The target is HU from Nostoc sp., a small bacterial protein that binds and bends DNA. The site considered here spans one face of a helix and the neighbouring strands and loop.

Target sequence: MNKGELVDAVAEKASVTKKQADAVLTAALETIIEAVSSGDKVTLVGFGSFESRERKAREGRNPKTNEKMEIPATRVPAFSAGKLFREKVAPPKA

The binder is an antibody Fv, with heavy (HC) and light (LC) chains each numbered sequentially, not by an antibody scheme. Residues without a chain label belong to the target.

Starting design: VH: QVQLVQSGAEVKKPGASVKVSCKASGYTFTKYNMHWVRQAPGQGLEWIGYIFPKNGQAYYNQKFKNRVTMTRDTSTSTAYMELSRLRSEDTAVYYCARFVLLREHLILVMDIWGQGTTLTVSS VL: DIQMTQSPSSLSASVGDRVTITCKASQSLQLLTRNYLNWYQQKPGKAPKLLIYAASILQSGVPSRFSGSGSGTDFTLTISPVQAEDFATYYCQQSLTEPFTFGAGTKLELK

The predicted pose of the binder on its target:
């Protein structure tokens, strides 16, 4: 499922136009990107949370020269699924 | 009033180190990243890196090859940038700039800059 | 690294003229609907001043004679009409990916 297909499904489920669904979804994604980039955590109760996480410097290889190099410390976006989401996805226990 | 006030001009010899300070006031220092940018005489702007004041984690332009260290003191709302093994090419004005989330559009920008600290590296 | 190519490197104008400065990025600066391209004004001996962010949004207190346009890789700063206080150096800058990078600058001089 791509973004266009998601927009179509959201528009039908929420009884709005595709244009309205696309605008709202895009604004939500942009808001999450900027909030997380500023160091904030975005929590959607019952779904999960978005945050930035630190990655320490580590050893890697230059893709052009194949020589060892240090990969510098960085921050990455991360999603943590909420309990109900994880349980819905998990297979039934025997 | 949001303000960034930097330490005064420095004159150094090649091989020495310099530590520039940037004192923030008028906002919550730990909420937003502090960026450092330099400008050699008659040249354009060059991004050095930033520090996240809440946890002290810093990220650097690899061009500086471990010659730069950024720190902060949250009790004085002051960011620091130290540049070691100075070369004549490090002669520049060094700026700190606040990287803030603008609420109206929820986008991060360098909105407030310090007045600059002139560093001269000469034999 | 994203390279920022700014043109022209300098130009002369009279008060009242319309001036256009261009900035080209080596990669698209667009993420979803946003373009992570900023414009700064710098006068001699002063720190840069933010004029425009997100390609086209004026910073608070910036006169409406400044406008920004473009998307993706091609961006334009327009000053119309040029005023005496507008003679300065202008820089574009990308804030999409680190290291953040600046154009080489465009010096606007009185003709």
């Amino acid at each position: 499922m791509n973004k266009g297909e998601l927009v179509d499904a959201v528009a039908e489920k929420a009884s709005v136009t595709k244009k309205q669904a696309d605008a709202v979804l895009t604004a939500a994604l942009e808001t999450i990107i900027e909030a997380v980039s500023s160091g904030d955590k975005v929590t959607l109760v019952g779904f999960g949370s978005f945050e930035s996480r630190e990655r320490k410097a580590r050893e890697g290889r230059n893709p052009k020269t194949n020589e060892k190099m240090e990969i510098p410390a960085t921050r990455v976006p991360a999603f943590s699924a909420g309990k109900l989401f994880r349980e819905k996805v998990a297979p039934p226990k025997a | 009033q949001v303000q960034l006030v930097q330490s005064g001009a420095e004159v150094k010899k090649p091989g020495a180190s310099v530590k520039v300070s940037c004192k923030a006031s008028g906002y919550t220092f730990t909420k937003y990243n502090m960026h450092w940018v330099r400008q050699a005489p008659g040249q354009g702007l060059e991004w050095i890196g930033y520090i996240f004041p809440k946890n002290g984690q810093a990220y650097y332009n690899q061009k500086f090859k471990n010659r730069v260290t950024m720190t902060r003191d949250t009790s004085t709302s002051t960011a620091y940038m130290e540049l070691s093994r100075l070369r004549s090419e490090d002669t520049a004005v060094y700026y700190c700039a606040r990287f803030v989330l603008l609420r109206e559009h929820l986008i991060l920008v360098m909105d407030i800059w310090g007045q600059g600290t002139t560093l001269t590296v000469s034999s | 690294d994203i390279q920022m190519t700014q043109s022209p490197s300098s130009l002369s104008a009279s008060v009242g003229d319309r001036v256009t400065i261009t900035c080209k990025a080596s990669q698209s600066l667009q993420l979803l609907t946003r373009n992570y391209l900023n414009w700064y004004q710098q006068k001699p001996g002063k720190a840069p001043k933010l004029l425009i962010y997100a390609a086209s949004i004026l910073q608070s207190g910036v006169p409406s004679r400044f406008s920004g346009s473009g998307s993706g890789t091609d961006f334009t700063l327009t000053i119309s009409p040029v005023q005496a206080e507008d003679f300065a150096t202008y820089y574009c800058q990308q804030s999409l990916t680190e290291p953040f990078t600046f154009g080489a600058g465009t010096k606007l001089e009185l003709k």

All structures and outcomes described here are a model's predictions, and none comes from an experiment. Each candidate is made from, and compared with, the best design so far, called the reference.

## Candidate 1: HC 106

What happens when HC L106Y replaces a leucine in CDR-H3 with tyrosine?

Result: Predicted binding is far stronger. The model cannot place the starting design on the target with confidence, but now it finds a pose, with HC Tyr106 lying against Thr31, Glu34 and Ala35 of the helix. A broad ring with a polar tip plausibly suits this partly polar surface better than leucine does. This candidate becomes the reference.

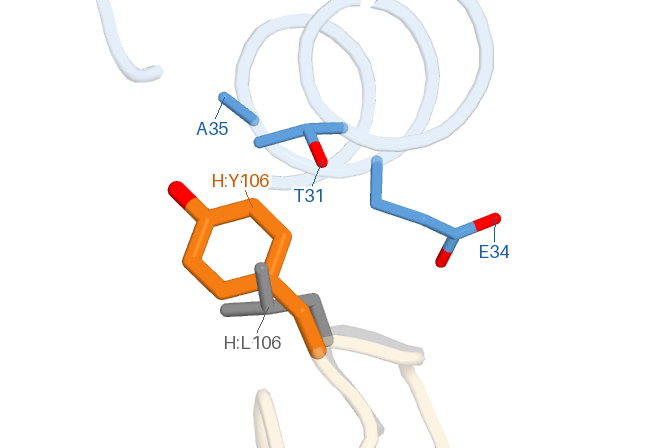
HC L106Y is shown with the old side chain in gray, the new one in orange, and target Thr31, Glu34 and Ala35 in blue. Here and below, any dashes link polar atoms that lie close in one sampled model; the description keeps to bonds found in a majority of the models.

## Candidate 2: HC 52 and 101

HC F52L/L101I trades a ring for leucine in CDR-H2 and moves a side-chain branch in CDR-H3. How does the pair fare?

Result: It comes out ahead in the prediction, and both mutations are carried forward. HC Phe52 had no consistent partner, whereas HC Leu52 rests against Arg75. HC Leu101 only grazed Glu34 and Ser38, whereas HC Ile101 settles onto Ser38. Meanwhile, LC Arg34 gains a salt bridge with Glu34 and loses a backbone hydrogen bond to Glu30. Closer packing may explain the gain, but this comparison cannot credit either mutation alone.

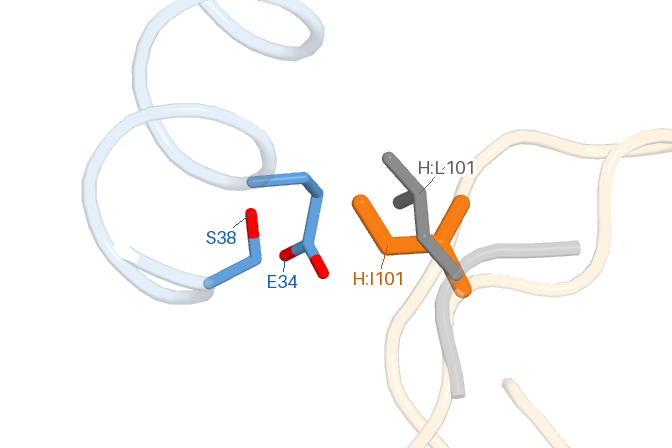
HC L101I is shown beside target Glu34 and Ser38.

## Candidate 3: HC 52 and LC 33

What do two negative charges do, added to CDR-H2 and CDR-L1 by HC L52E/LC T33D?

Result: The candidate is far less likely to bind, by the model, and the reference stays. HC Leu52 lay against Arg75, and LC Thr33 held Glu30 through backbone and side-chain hydrogen bonds. Now no reliable pose emerges. An aspartate beside Glu30 could be repelled, though the HC mutation may also contribute.

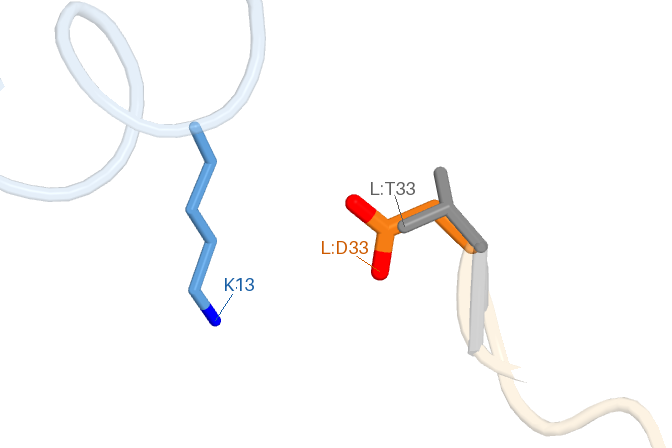
LC T33D is shown near target Lys13, with the old binder overlaid on the new pose.

## Candidate 4: LC 32

LC L32G removes a side chain from CDR-L1. What follows?

Result: Predicted binding is much weaker, so the leucine is kept. LC Leu32 nestled against Leu29 and Glu30, and with glycine the model no longer settles on a pose. The likely cost is the loss of a nonpolar contact with the helix, perhaps compounded by a floppier loop.

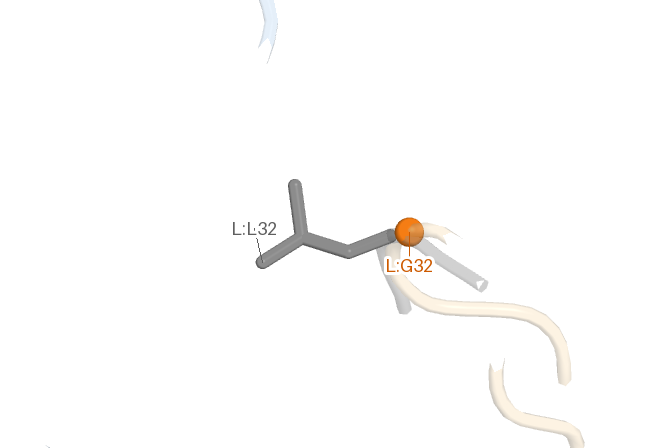
LC L32G is shown with the old binder overlaid on the new pose and no target residue near enough to draw.

## Candidate 5: HC 57

How does the design respond when HC Q57R puts a positive charge in CDR-H2?

Result: Predicted binding is about the same, and the reference stands. HC Gln57 touched Glu54, and arginine keeps that contact while adding a salt bridge. Elsewhere, HC Gln62 meets Pro72, HC Leu52 leaves Arg75, and LC Arg34 exchanges its packing against Glu30 for a backbone hydrogen bond. These shifts may cancel, and an exposed salt bridge often earns little because water already satisfies both charges.

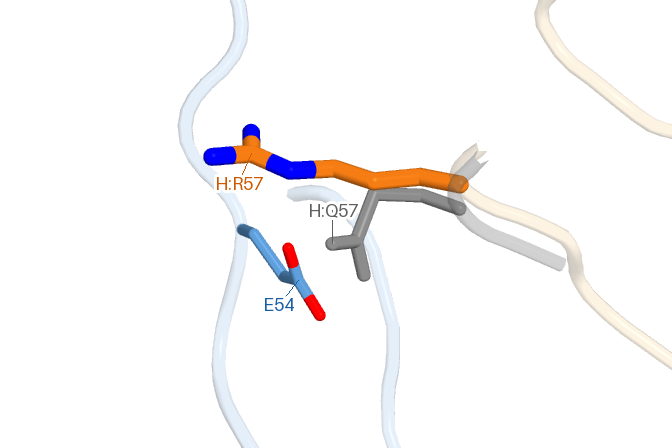
HC Q57R is shown with target Glu54.

## Candidate 6: LC 32

What about LC L32K, which offers a long, charged side chain in CDR-L1?

Result: This candidate falls far behind in the prediction and is set aside. Where leucine covered Leu29 and Glu30, lysine leaves the antibody without a dependable placement, although it could in principle pair with Glu30. Together, glycine and lysine suggest that this position needs nonpolar bulk.

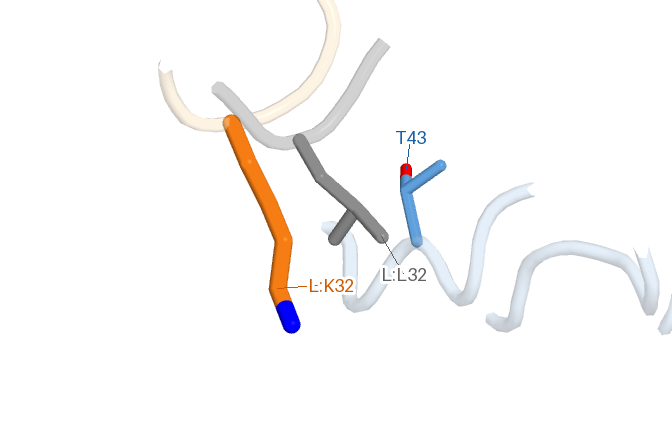
LC L32K is shown near target Thr43, with the old binder superimposed on the new pose.

## Candidate 7: HC 108

HC L108R swaps a CDR-H3 leucine for arginine. Which way does the prediction go?

Result: By the model, binding becomes far less likely, and the reference is unchanged. HC Leu108 made a backbone hydrogen bond to Glu34 and fitted against Ser37 and Ser38. With arginine the pose is uncertain. A long, charged side chain may be hard to accommodate where the loop runs so close to the helix.

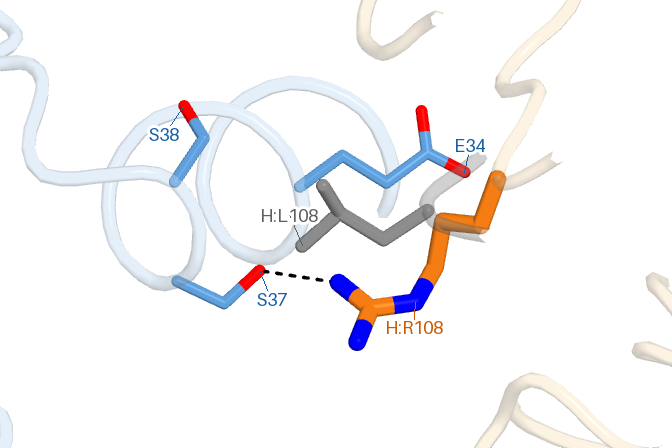
HC L108R is shown with target Glu34, Ser37 and Ser38.

## Candidate 8: HC 108 and LC 33

What comes of HC L108T/LC T33K, with a smaller residue in CDR-H3 and a longer one in CDR-L1?

Result: Predicted binding is far weaker, and neither mutation is kept. HC Thr108 retains the backbone hydrogen bond to Glu34 and adds another hydrogen bond to it, but gives up leucine's packing against Ser37 and Ser38. LC Lys33 reaches Thr26 and forms a salt bridge with Asp22, keeping only the backbone bond of threonine's hold on Glu30.

HC Gln62 gains contact with Pro72, and LC Arg34 a backbone bond to Glu30. However, HC Leu52, HC Gln57 and HC Tyr59 lose Arg75, Glu54 and Ala73, respectively. The new polar contacts apparently cannot replace what is lost, though the two mutations' effects are inseparable here.

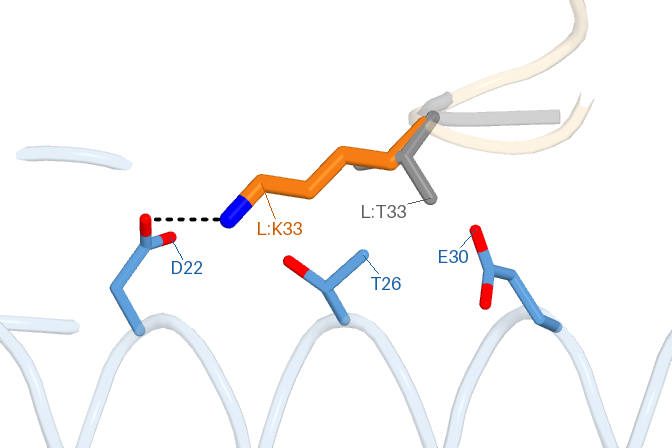
LC T33K is shown with target Asp22, Thr26 and Glu30.

## Candidate 9: HC 57 and 104

HC Q57N/E104R shortens an amide in CDR-H2 and reverses a charge in CDR-H3. Where does it land?

Result: It comes out behind in the prediction, so the reference holds. HC Asn57 lacks glutamine's contact with Glu54, and HC 104 has no lasting partner before or after. HC Leu52 slips off Arg75, and HC Tyr59 off Ala73 and Thr74. Hydrogen bonds involving backbone appear from HC Asn33 to Ser38, HC Tyr106 to Glu34 and LC Arg34 to Glu30. The shorter amide may loosen CDR-H2, but an indirect effect of the charge reversal is also possible.

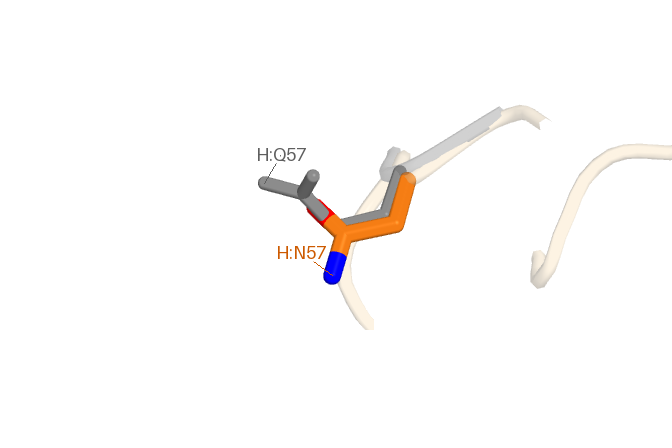
HC Q57N is shown with the old binder overlaid on the new pose and no target residue within drawing range.

## Candidate 10: HC 33

What happens when HC N33L replaces a CDR-H1 amide with a nonpolar group of similar shape?

Result: The candidate is more likely to bind, by the model, and becomes the reference. HC Asn33 only brushed Ser37 and Arg75, while HC Leu33 sits against Ser38. HC Tyr59 also gains a hydrogen bond to Glu54, and HC Gln62 meets Pro72. Leucine may fill the space by the helix better and so help seat the neighbouring loop.

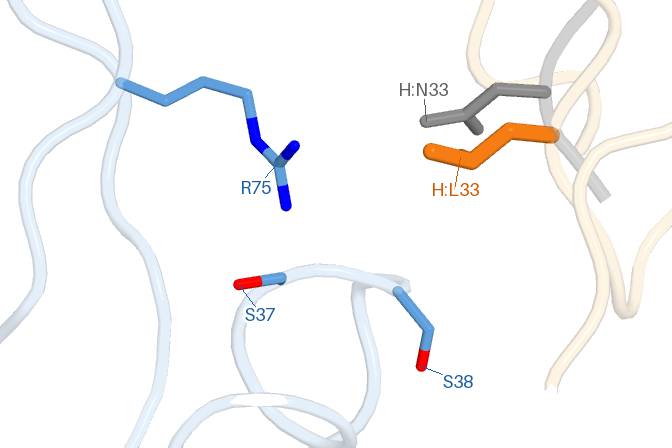
HC N33L is shown with target Ser37, Ser38 and Arg75.

## Candidate 11: HC 33 and 59

How do histidines fare in CDR-H1 and CDR-H2, introduced together as HC L33H/Y59H?

Result: The pair comes out far behind in the prediction and is dropped. HC Leu33 contacted Ser38, while HC Tyr59 hydrogen-bonded to Glu54 and lay along Ala73, Thr74 and Arg75. The model now finds no convincing pose. Histidine is more polar than leucine and shorter than tyrosine, so either mutation, or both, could be responsible.

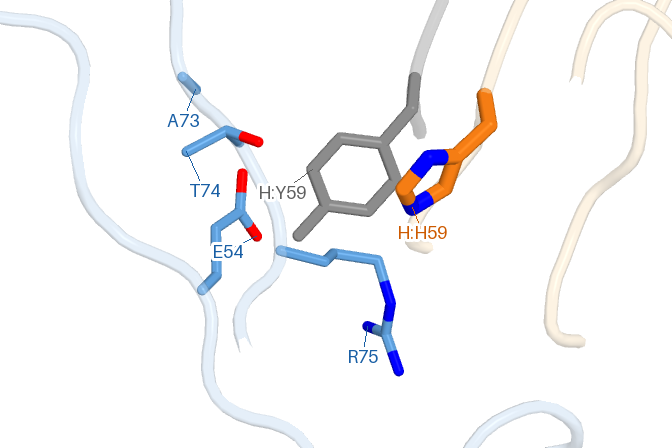
HC Y59H is shown with target Glu54, Ala73, Thr74 and Arg75.

## Candidate 12: LC 34

LC R34I takes a positive charge out of CDR-L1. What is the effect?

Result: The candidate comes out roughly level in the prediction, and arginine stays. LC Arg34 both leaned against Glu30 and formed a salt bridge with it, while isoleucine keeps only the packing. The charge pair therefore seems to add little.

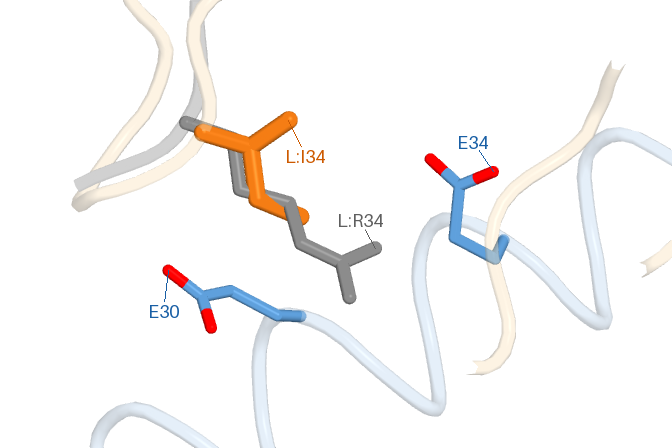
LC R34I is shown beside target Glu30 and Glu34.

## Candidate 13: LC 57

What does LC I57L do by exchanging one isomer for another in CDR-L2?

Result: Predicted binding is essentially unchanged, and the reference remains. Neither side chain makes a persistent contact with the target, which probably explains why the position of the branch matters so little.

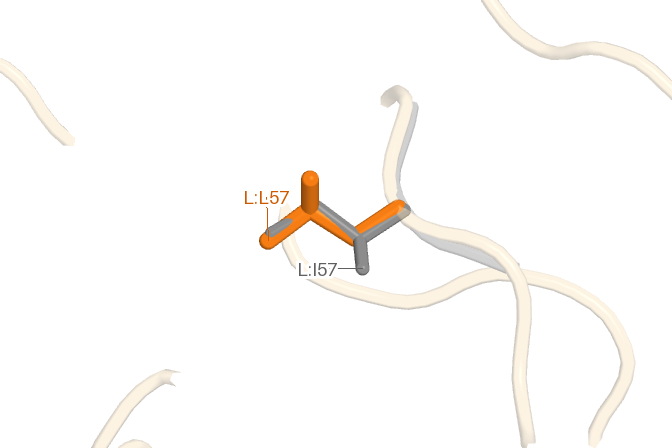
LC I57L is shown with no target residue close enough to draw.

## Candidate 14: HC 52

What happens when HC L52F returns phenylalanine to CDR-H2?

Result: By the model, this candidate is about as likely to bind as the reference, which is retained. HC Leu52 rested on Arg75, whereas phenylalanine only skims Ser38 and Gly39. LC Thr33 gains contact with Thr26, and LC Arg34 trades its packing and salt bridge with Glu30 for a backbone hydrogen bond. This hints that HC L101I mattered more in candidate 2, although HC 33 has changed since then.

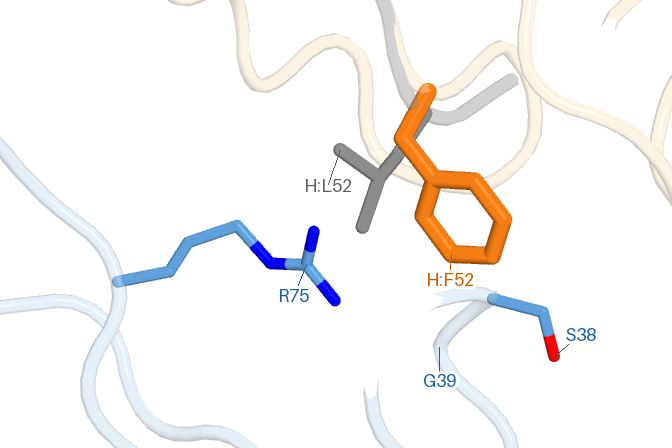
HC L52F is shown with target Ser38, Gly39 and Arg75.

## What the predictions favor

The best design is candidate 10, which carries HC N33L/F52L/L101I/L106Y. Its predicted binding is far stronger than that of the start, and the model is moderately confident of its interface.

Final design: VH: QVQLVQSGAEVKKPGASVKVSCKASGYTFTKYLMHWVRQAPGQGLEWIGYILPKNGQAYYNQKFKNRVTMTRDTSTSTAYMELSRLRSEDTAVYYCARFVILREHYILVMDIWGQGTTLTVSS VL: DIQMTQSPSSLSASVGDRVTITCKASQSLQLLTRNYLNWYQQKPGKAPKLLIYAASILQSGVPSRFSGSGSGTDFTLTISPVQAEDFATYYCQQSLTEPFTFGAGTKLELK

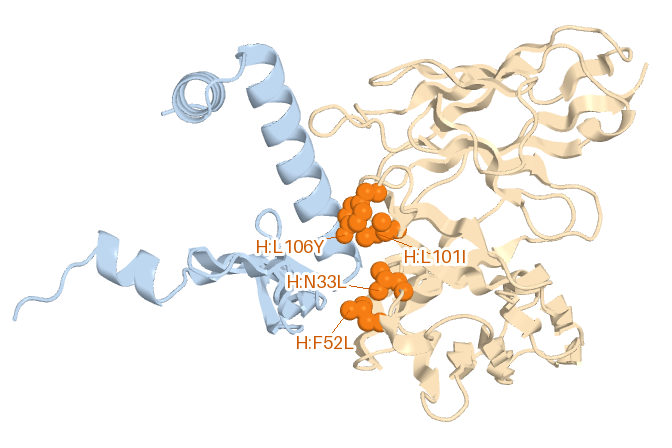
The whole final complex is shown with the target in pale blue, the binder in pale orange, and side chains that differ from the start as orange spheres.

Along the helix, the predictions favor close packing by uncharged side chains. Tyrosine at HC 106 covers Thr31, Glu34 and Ala35 and gives the clearest gain. Aliphatic residues at HC 33, HC 101 and HC 108 gather around Ser38, while LC Leu31 meets Ile33 and LC Leu32 meets Leu29 and Glu30. Neutral hydrogen-bonding groups serve the helix's acids, with LC Thr33 at Glu30 and LC Tyr36 at Glu34.

On the strands and loop, the favored design has HC Tyr59 spanning Glu54 and Ala73 to Arg75, and a side chain at HC 57 long enough to reach Glu54. HC Tyr50 bonds to Arg75, HC Gln62 touches Pro72 and HC Lys65 pairs with Glu70, though no mutation tests these three. HC 52, LC 34 and LC 57 each tolerate the nonpolar alternative tried.

The predictions argue against glycine or lysine at LC 32 and arginine at HC 108. Less certainly, because the mutations come in pairs, they disfavor a charge at LC 33, glutamate at HC 52, threonine at HC 108, histidines at HC 33 and HC 59, and HC Q57N/E104R. Above all, they favor preserving snug packing over adding a salt bridge at its expense.